# Minibinder variants against a winged helix-turn-helix regulator

The target was a winged helix-turn-helix transcriptional regulator from Acidimicrobiales.

Target sequence: MVQPKLSPVEMTLVRLLQKNARMTNKDLAKAAGIAESTCLEKVRSLQQRGVIRGWHAEVDLAAIGRPIRVLISVRLQPKTTEAVNRFQQEVLAADETLSVATVAGNDDFIVEVAVADVDHLRSFLFEHITNQPHVTDTHTLLVYDYRRKSVIEPVADDDGV

Starting binder, the first baseline: SLPTVEEEREVRVIGESPESILYELTVRKKGRFRGRVMNSSLEAVLEIRLDDPRAAEKIRAQLDLLASLAMGEIEVFDGRVRAAQ

Backbone model:
Amino acid sequence: MVQPKLSPVEMTLVRLLQKNARMTNKDLAKAAGIAESTCLEKVRSLQQRGVIRGWHAEVDLAAIGRPIRVLISVRLQPKTTEAVNRFQQEVLAADETLSVATVAGNDDFIVEVAVADVDHLRSFLFEHITNQPHVTDTHTLLVYDYRRKSVIEPVADDDGV
Amino acid sequence: SLPTVEEEREVRVIGESPESILYELTVRKKGRFRGRVMNSSLEAVLEIRLDDPRAAEKIRAQLDLLASLAMGEIEVFDGRVRAAQ
Repeated sequence: MVQPKLSPVEMTLVRLLQKNARMTNKDLAKAAGIAESTCLEKVRSLQQRGVIRGWHAEVDLAAIGRPIRVLISVRLQPKTTEAVNRFQQEVLAADETLSVATVAGNDDFIVEVAVADVDHLRSFLFEHITNQPHVTDTHTLLVYDYRRKSVIEPVADDDGV
Repeated sequence: SLPTVEEEREVRVIGESPESILYELTVRKKGRFRGRVMNSSLEAVLEIRLDDPRAAEKIRAQLDLLASLAMGEIEVFDGRVRAAQ
């Protein structure tokens, strides 16, 4: 098994870029204590290796008209490869879907969605969840409070190497 | 025999503060959709001020809302509607 390892400088760059992805290369290099050309090369390397997958705005879903966040746990019975793939494809194609996780346990999927109102949620559940073949169990959890951390600390390579 | 939808409602206190009570509201339904037996549950958290005189009304309204979201177990045909509790 091959694990990507991050050097202390690379960990610093990942930390800083999670905090502010709009940081200029000049300011990023200064904060990391390295030359600008070295910083540019290291950021490019992190992107090429897939450590940094992209840059995205963090959006307040309520501000864009989707104030209701919901987690939906779904079980398929019988569980076939075709039904699993079709479920994932259908749900990911829906504009309401934020993410889909395939999980172990009594259920098969956790679907996260954001909708405008109750009627919107009702339509989504019917058209994209209940109407799917093989769905036998659904558990819909309306999210009461949602918090997300923007800066995630990398795990140290080997005692600070 | 006529199709039926089984419905169960549950209210639990899951937290308190000096200012409010957190209620966990659960609605469970079992019924049929296109020949399949379907089990659905819907859960929400409702925060109500400690002295709210309309607490019971707000809890009931939220339970009714959750119950309405599991409409996939009930089909409307030819302009007729069968509602379940």

Every structure and binding outcome described here was predicted by computation, and none was measured.

## 1. S41L+L42S

In the binder's third strand, S41 paired backbone to backbone with target T138 and T140 and hydrogen-bonded to H139, while L42 rested on T140. With S41L+L42S, the variant was predicted to bind about as tightly as the baseline, which was kept.

L41 preserved the pairing and packed against target H139, while S42 only grazed T140. The backbone bonds probably mattered more than either side chain.

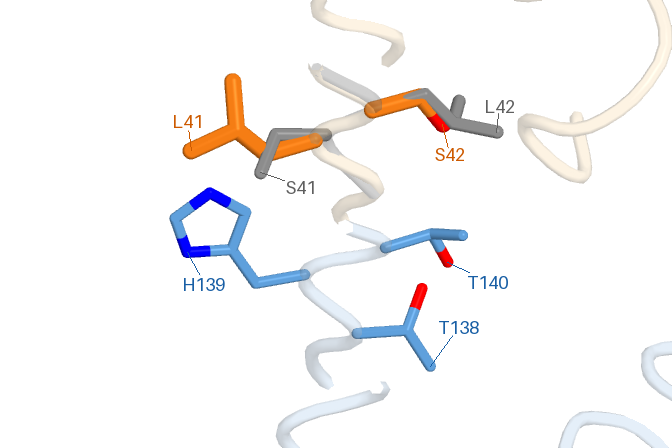
S41L+L42S beside target T138, H139 and T140, with old side chains gray, new ones orange and target residues blue. Here and below, any dashes link polar atoms that lie close in one sampled model; the description keeps to bonds found in a majority of the models.

## 2. F33N+Q62M+L69W

Binder F33, in the second strand, lay against target F126, T130 and N131. In the helix, Q62 had no steady contact and L69 touched target V118 and R122. These replacements greatly undermined the predicted interaction and were dropped.

No reliable pose emerged. Losing aromatic packing at 33 or crowding the interface with tryptophan could each have been responsible.

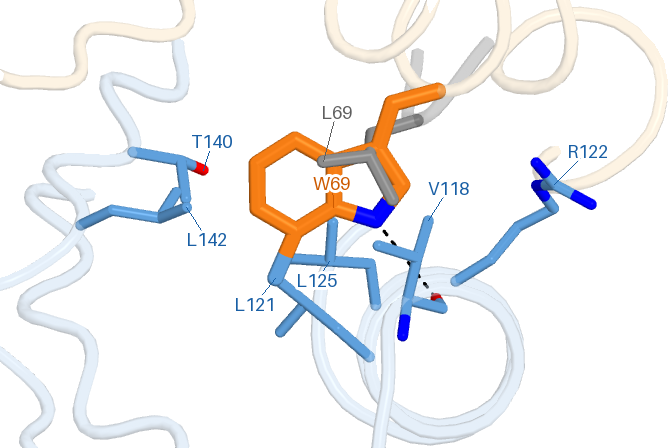
L69W near target V118, L121, R122, L125, T140 and L142.

## 3. L42Y+E43D+L65K

Binder L42 touched target T140, E43 paired with T140 and L142 and packed on L141, and helical L65 met V118. Edited this way, the binder was expected to bind about as strongly, so the baseline stood.

Y42 and D43 kept their predecessors' contacts, again suggesting a tolerant strand. K65 barely reached target V118, and binder S68 lost its hydrogen bond to target R122, while binder L69 gained contact with target L125.

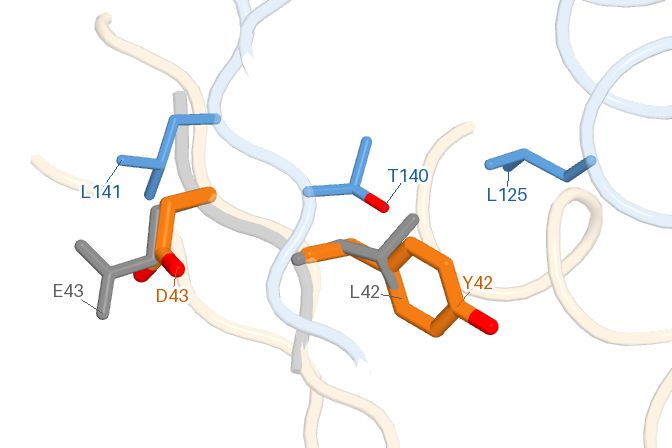
E43D+L42Y beside target L125, T140 and L141.

## 4. L22E+R34F+L69M

Binder L22, in the second strand, packed against target Y144, loop residue R34 hydrogen-bonded to N131, and L69 touched V118 and R122. With these replacements, predicted affinity decreased, and none was retained.

F34 settled against target F126, T130 and N131, but E22 scarcely touched Y144, and M69 exchanged R122 for L121. Binder L66 also left target L142. The lost packing may have outweighed the new aromatic contacts.

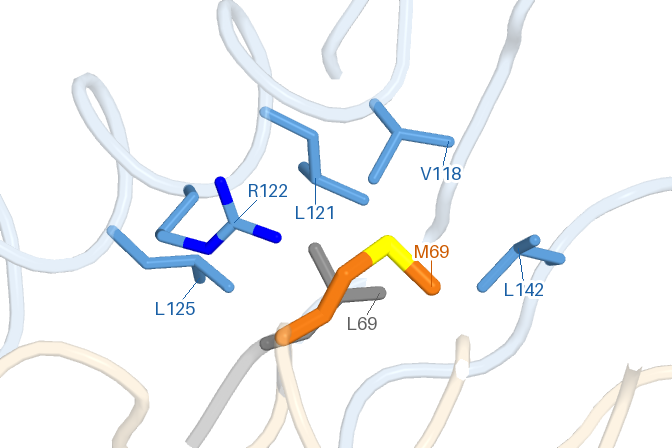
L69M near target V118, L121, R122, L125 and L142.

## 5. N39K+L66F+S68Y

Binder N39 paired with the backbone of target T136 and T138. In the helix, L66 touched target L142 and S68 hydrogen-bonded to R122. The resulting variant was modelled as a far looser binder than the baseline and was set aside.

Its placement was too uncertain to assign contacts. Two new rings on the helix may have been hard to accommodate, though the lysine could not be ruled out.

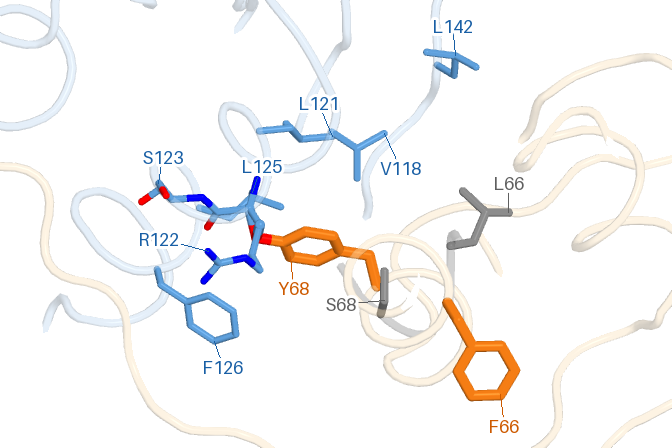
S68Y+L66F near target V118, L121, R122, S123, L125, F126 and L142.

## 6. E43T+L50R

Binder E43 paired with target T140 and L142 and lay against L141, while L50 sat in a loop without steady target contact. The two replacements reinforced the predicted interaction, and the variant became the baseline.

The contacts did not explain the gain: T43 matched E43, R50 stayed clear of the target, and binder L66 lost its contact with target L142. Threonine favors strands and may have steadied the pairing, but neither replacement was tested alone.

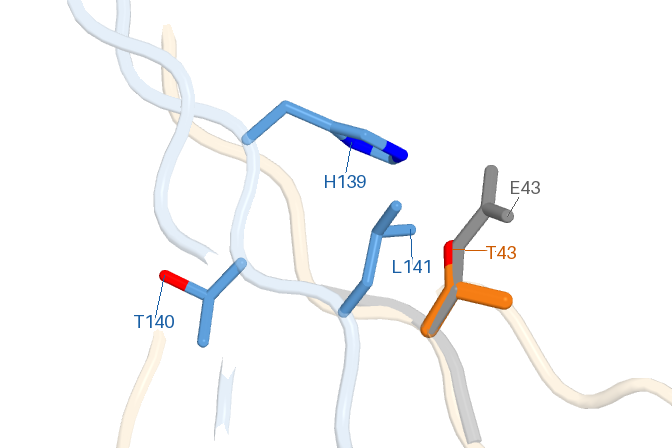
E43T beside target H139, T140 and L141.

## 7. M38F+R54D

Binder M38, in the third strand, packed against target T130, V135 and T136, while loop residue R54 had no lasting contact. So edited, the binder was predicted to bind less strongly, and the baseline stayed.

F38 kept target T130 and V135 but lost T136, and D54 remained off the interface. The rigid ring may have fitted this pose less well, or the charge reversal may have acted indirectly.

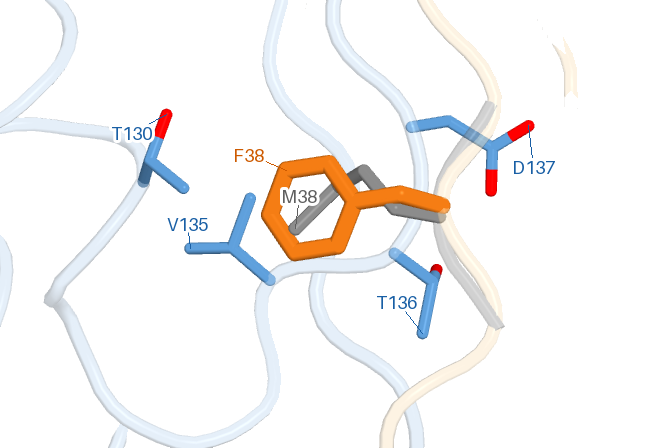
M38F beside target T130, V135, T136 and D137.

## 8. N39Y+S68W

Binder N39 made backbone bonds with target T136 and T138, and S68 hydrogen-bonded to R122. After N39Y+S68W, computed affinity stayed roughly level, leaving the baseline in place.

Y39 kept the pairing and added packing on target D137, while W68 lay across V118, D119 and R122. The added surface may only have offset the lost hydrogen bond. Since tryptophan fitted, bulk at 68 alone was unlikely to explain variant 5.

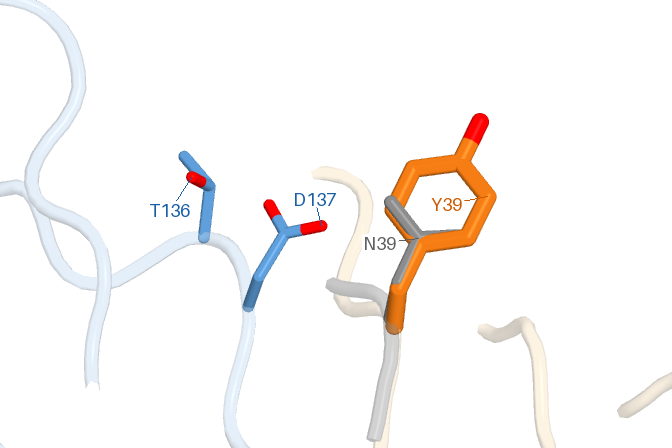
N39Y beside target T136 and D137.

## 9. R36S+L65A

From the binder's third strand, R36 hydrogen-bonded to the backbone of target T130, Q132 and V135, while L65 packed against V118. This variant was predicted to be a looser binder than the baseline and was not kept.

Neither small side chain held a steady contact, and binder S68 lost its bond to target R122. Serine was presumably too short to reach the backbone oxygens that arginine had bridged, and alanine too small to cover the valine.

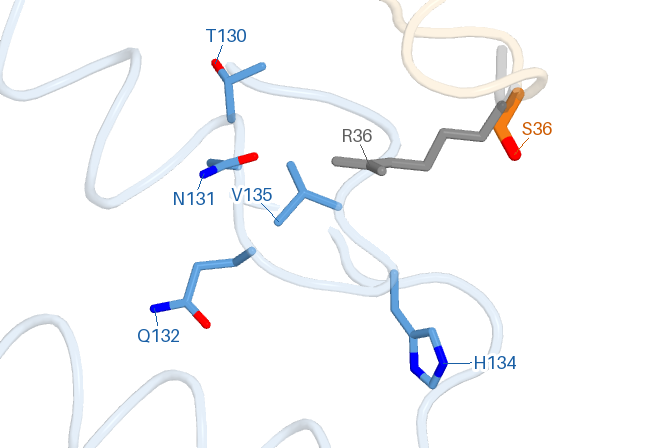
R36S near target T130, N131, Q132, H134 and V135.

## 10. R34Q+L65Y

Binder R34 hydrogen-bonded to target N131, and L65 rested on V118. These replacements undermined the modelled interaction and were discarded.

Q34 still bonded to target N131 and Y65 still packed on V118, so the contacts offered no explanation. The lost charge or a poorer fit of the ring might have contributed.

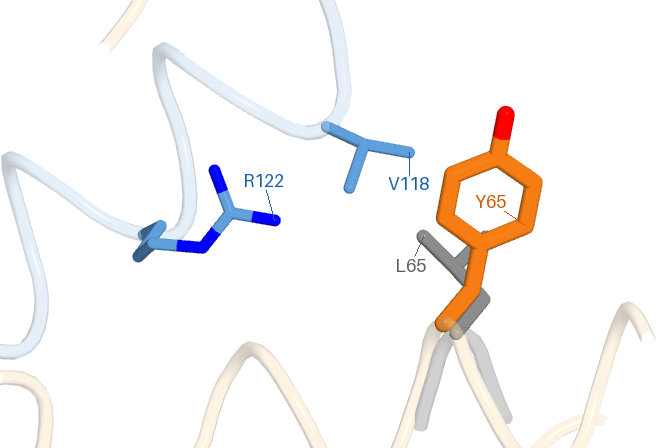
L65Y beside target V118 and R122.

## 11. L22T+L69Y

Binder L22 lay against target Y144, and L69 against V118 and R122. With L22T+L69Y, the binder was expected to hold the target less strongly, so the baseline was retained.

T22 no longer reached target Y144, and binder E47 lost its hydrogen bond to that tyrosine. Y69 touched target V118 and L121 but left R122. Variant 4 had shown similar packing losses, suggesting that at least one of these leucines mattered.

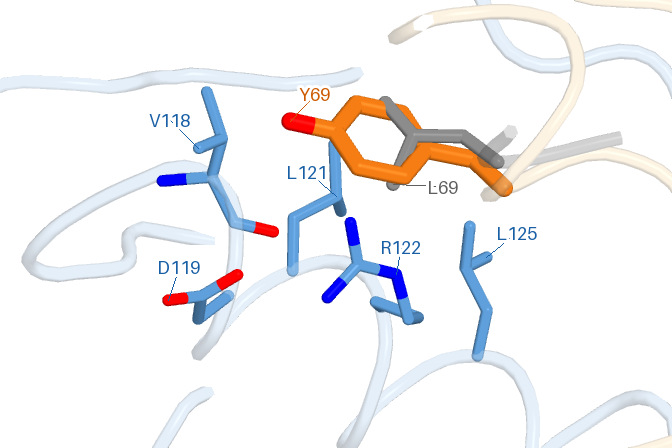
L69Y near target V118, D119, L121, R122 and L125.

## 12. R36K+S40R+E47L

In the binder's third strand, R36 bonded to the backbone of target T130, Q132 and V135, S40 grazed T138, and E47 hydrogen-bonded to Y144. With all three replaced, predicted affinity fell sharply, and the baseline was unchanged.

No dependable pose was found. Lysine lacks arginine's broad array of hydrogen-bond donors, and leucine's side chain cannot bond to a tyrosine hydroxyl, so both ends of the strand may have loosened. R40 could also have crowded the interface.

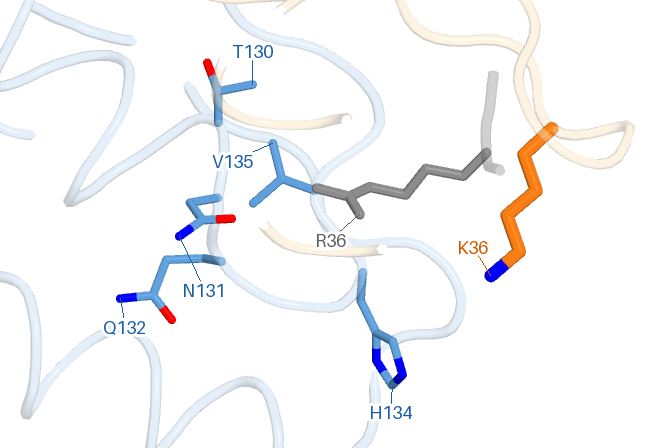
R36K laid onto the baseline's pose, near target T130, N131, Q132, H134 and V135.

## 13. M38L+V45M+G72L

Binder M38 touched target T130, V135 and T136, V45 packed on Y144, and helical G72 lay just within reach of F126. The variant was computed to be about as tight a binder as the baseline and did not replace it.

L38 kept target V135 and T136, M45 kept Y144, and L72 found no steady partner. Binder L66 and L69 gained contact with target L142 and L121, respectively. Exchanging similar hydrophobic side chains on the strand apparently cost little.

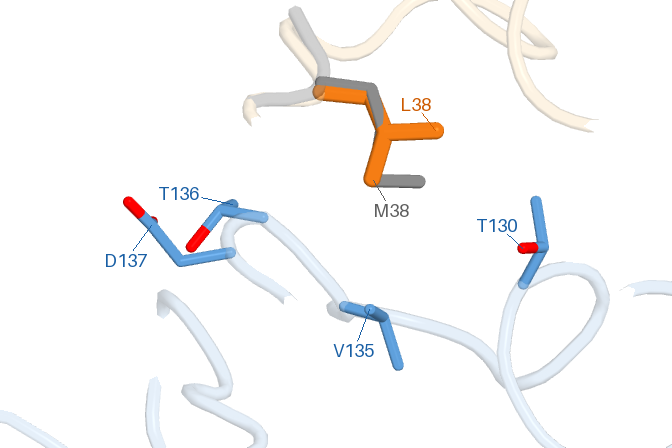
M38L beside target T130, V135, T136 and D137.

## 14. M38F+S40V+S68D

Binder M38 packed against target T130, V135 and T136, S40 skimmed T138, and S68 hydrogen-bonded to R122. Together, these replacements greatly reinforced the predicted interaction, and all three entered the new baseline.

The pose shifted. D68 formed a salt bridge with target R122, F38 touched only T136, and V40 still skimmed T138. On the binder's helix, E73 gained a hydrogen bond to target T138, and V76 took over packing on target F126 and T130 from binder F33. Binder R34 released target N131.

Charge pairing and closer engagement of the helix plausibly drove the gain, though no replacement was isolated. M38F had also appeared in the weaker variant 7, so its effect may have depended on its companions.

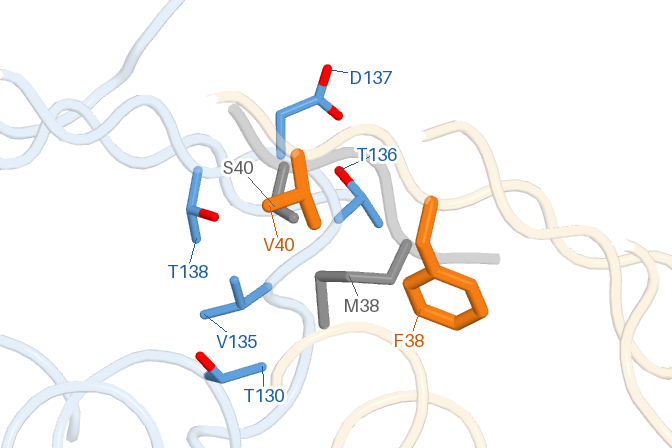
M38F+S40V beside target T130, V135, T136, D137 and T138.

## 15. D68F+L69Y+R80Q

On the binder's helix, D68 formed the salt bridge to target R122, and L69 packed against the same arginine. R80 now bonded to the backbone of target T130, Q132 and V135, as binder R36 once had, and touched target N131 and Q132. After these replacements, the binder was predicted to bind far less strongly, and they were dropped.

The variant had no trustworthy pose, probably because two charged anchors were removed at once.

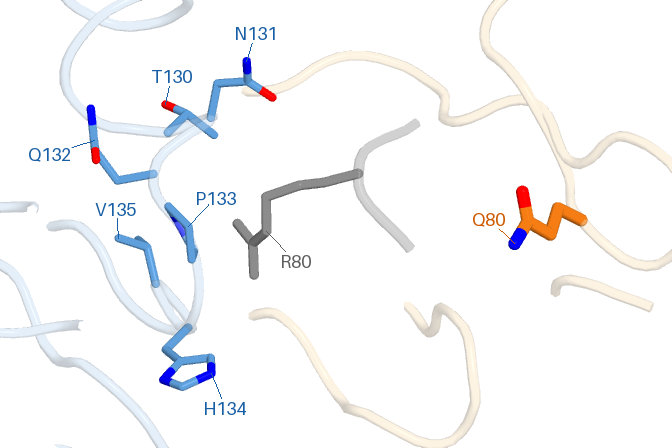
R80Q laid onto the baseline's pose, near target T130, N131, Q132, P133, H134 and V135.

## 16. L69V+E73V+R80Q

Binder L69 touched target R122. E73 packed against target L125, F126 and T130 and hydrogen-bonded to T130 and T138, while R80 held the backbone of T130, Q132 and V135. With these replacements, expected affinity decreased steeply, and the baseline remained.

V69 still touched target R122, but V73 kept only packing on L125 and T130, and Q80 bonded only to T130. The lost hydrogen bonds were the likely cause, perhaps compounded by valine's poor fit in helices.

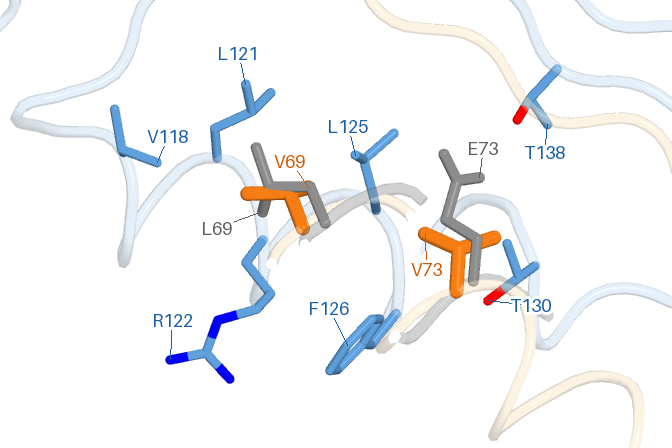
E73V+L69V near target V118, L121, R122, L125, F126, T130 and T138.

## The final design and what the target favored

Variant 14 was the best overall, carrying M38F+S40V+E43T+L50R+S68D. It had a confidently modelled interface and was predicted to bind far better than the starting design.

Final sequence: SLPTVEEEREVRVIGESPESILYELTVRKKGRFRGRVFNVSLTAVLEIRRDDPRAAEKIRAQLDLLADLAMGEIEVFDGRVRAAQ

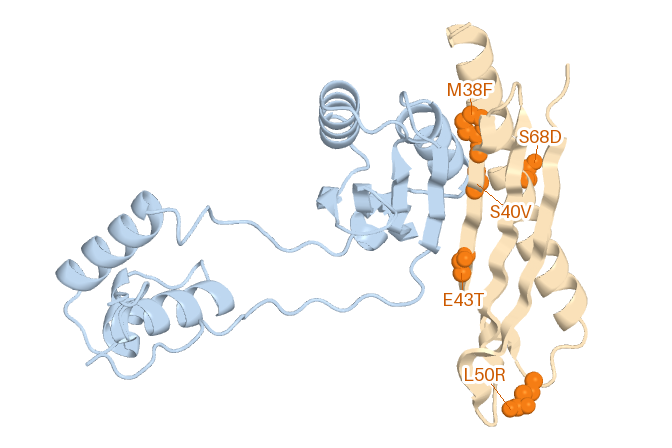
The final complex, with the target pale blue, the binder pale orange and side chains that differ from the start as orange spheres.

The predictions favored a binder strand paired with target T136 to L142 through the backbones of positions 39, 41 and 43. Side chains there were fairly interchangeable, although the best design had threonine at 43. At target Y144, the preferred arrangement was hydrophobic packing from binder 22 and 45, with a hydrogen bond from glutamate at 47.

Along the binder's helix, the predictions favored leucine at 65 against target V118, and aspartate at 68 with leucine at 69 against target R122. Glutamate at 73 bridged target T130 and T138, with hydrophobic side chains at binder 76 and 77 covering the patch around target F126, T130 and V135. Both poses placed an arginine against the backbone of target T130, Q132 and V135, first from binder 36 and finally from 80.

Every variant that replaced this arginine, L22 or L69 had weaker predicted binding, as did the one that replaced E73. Each carried other replacements too, so individual effects remained uncertain, but the predictions favored leaving these positions intact.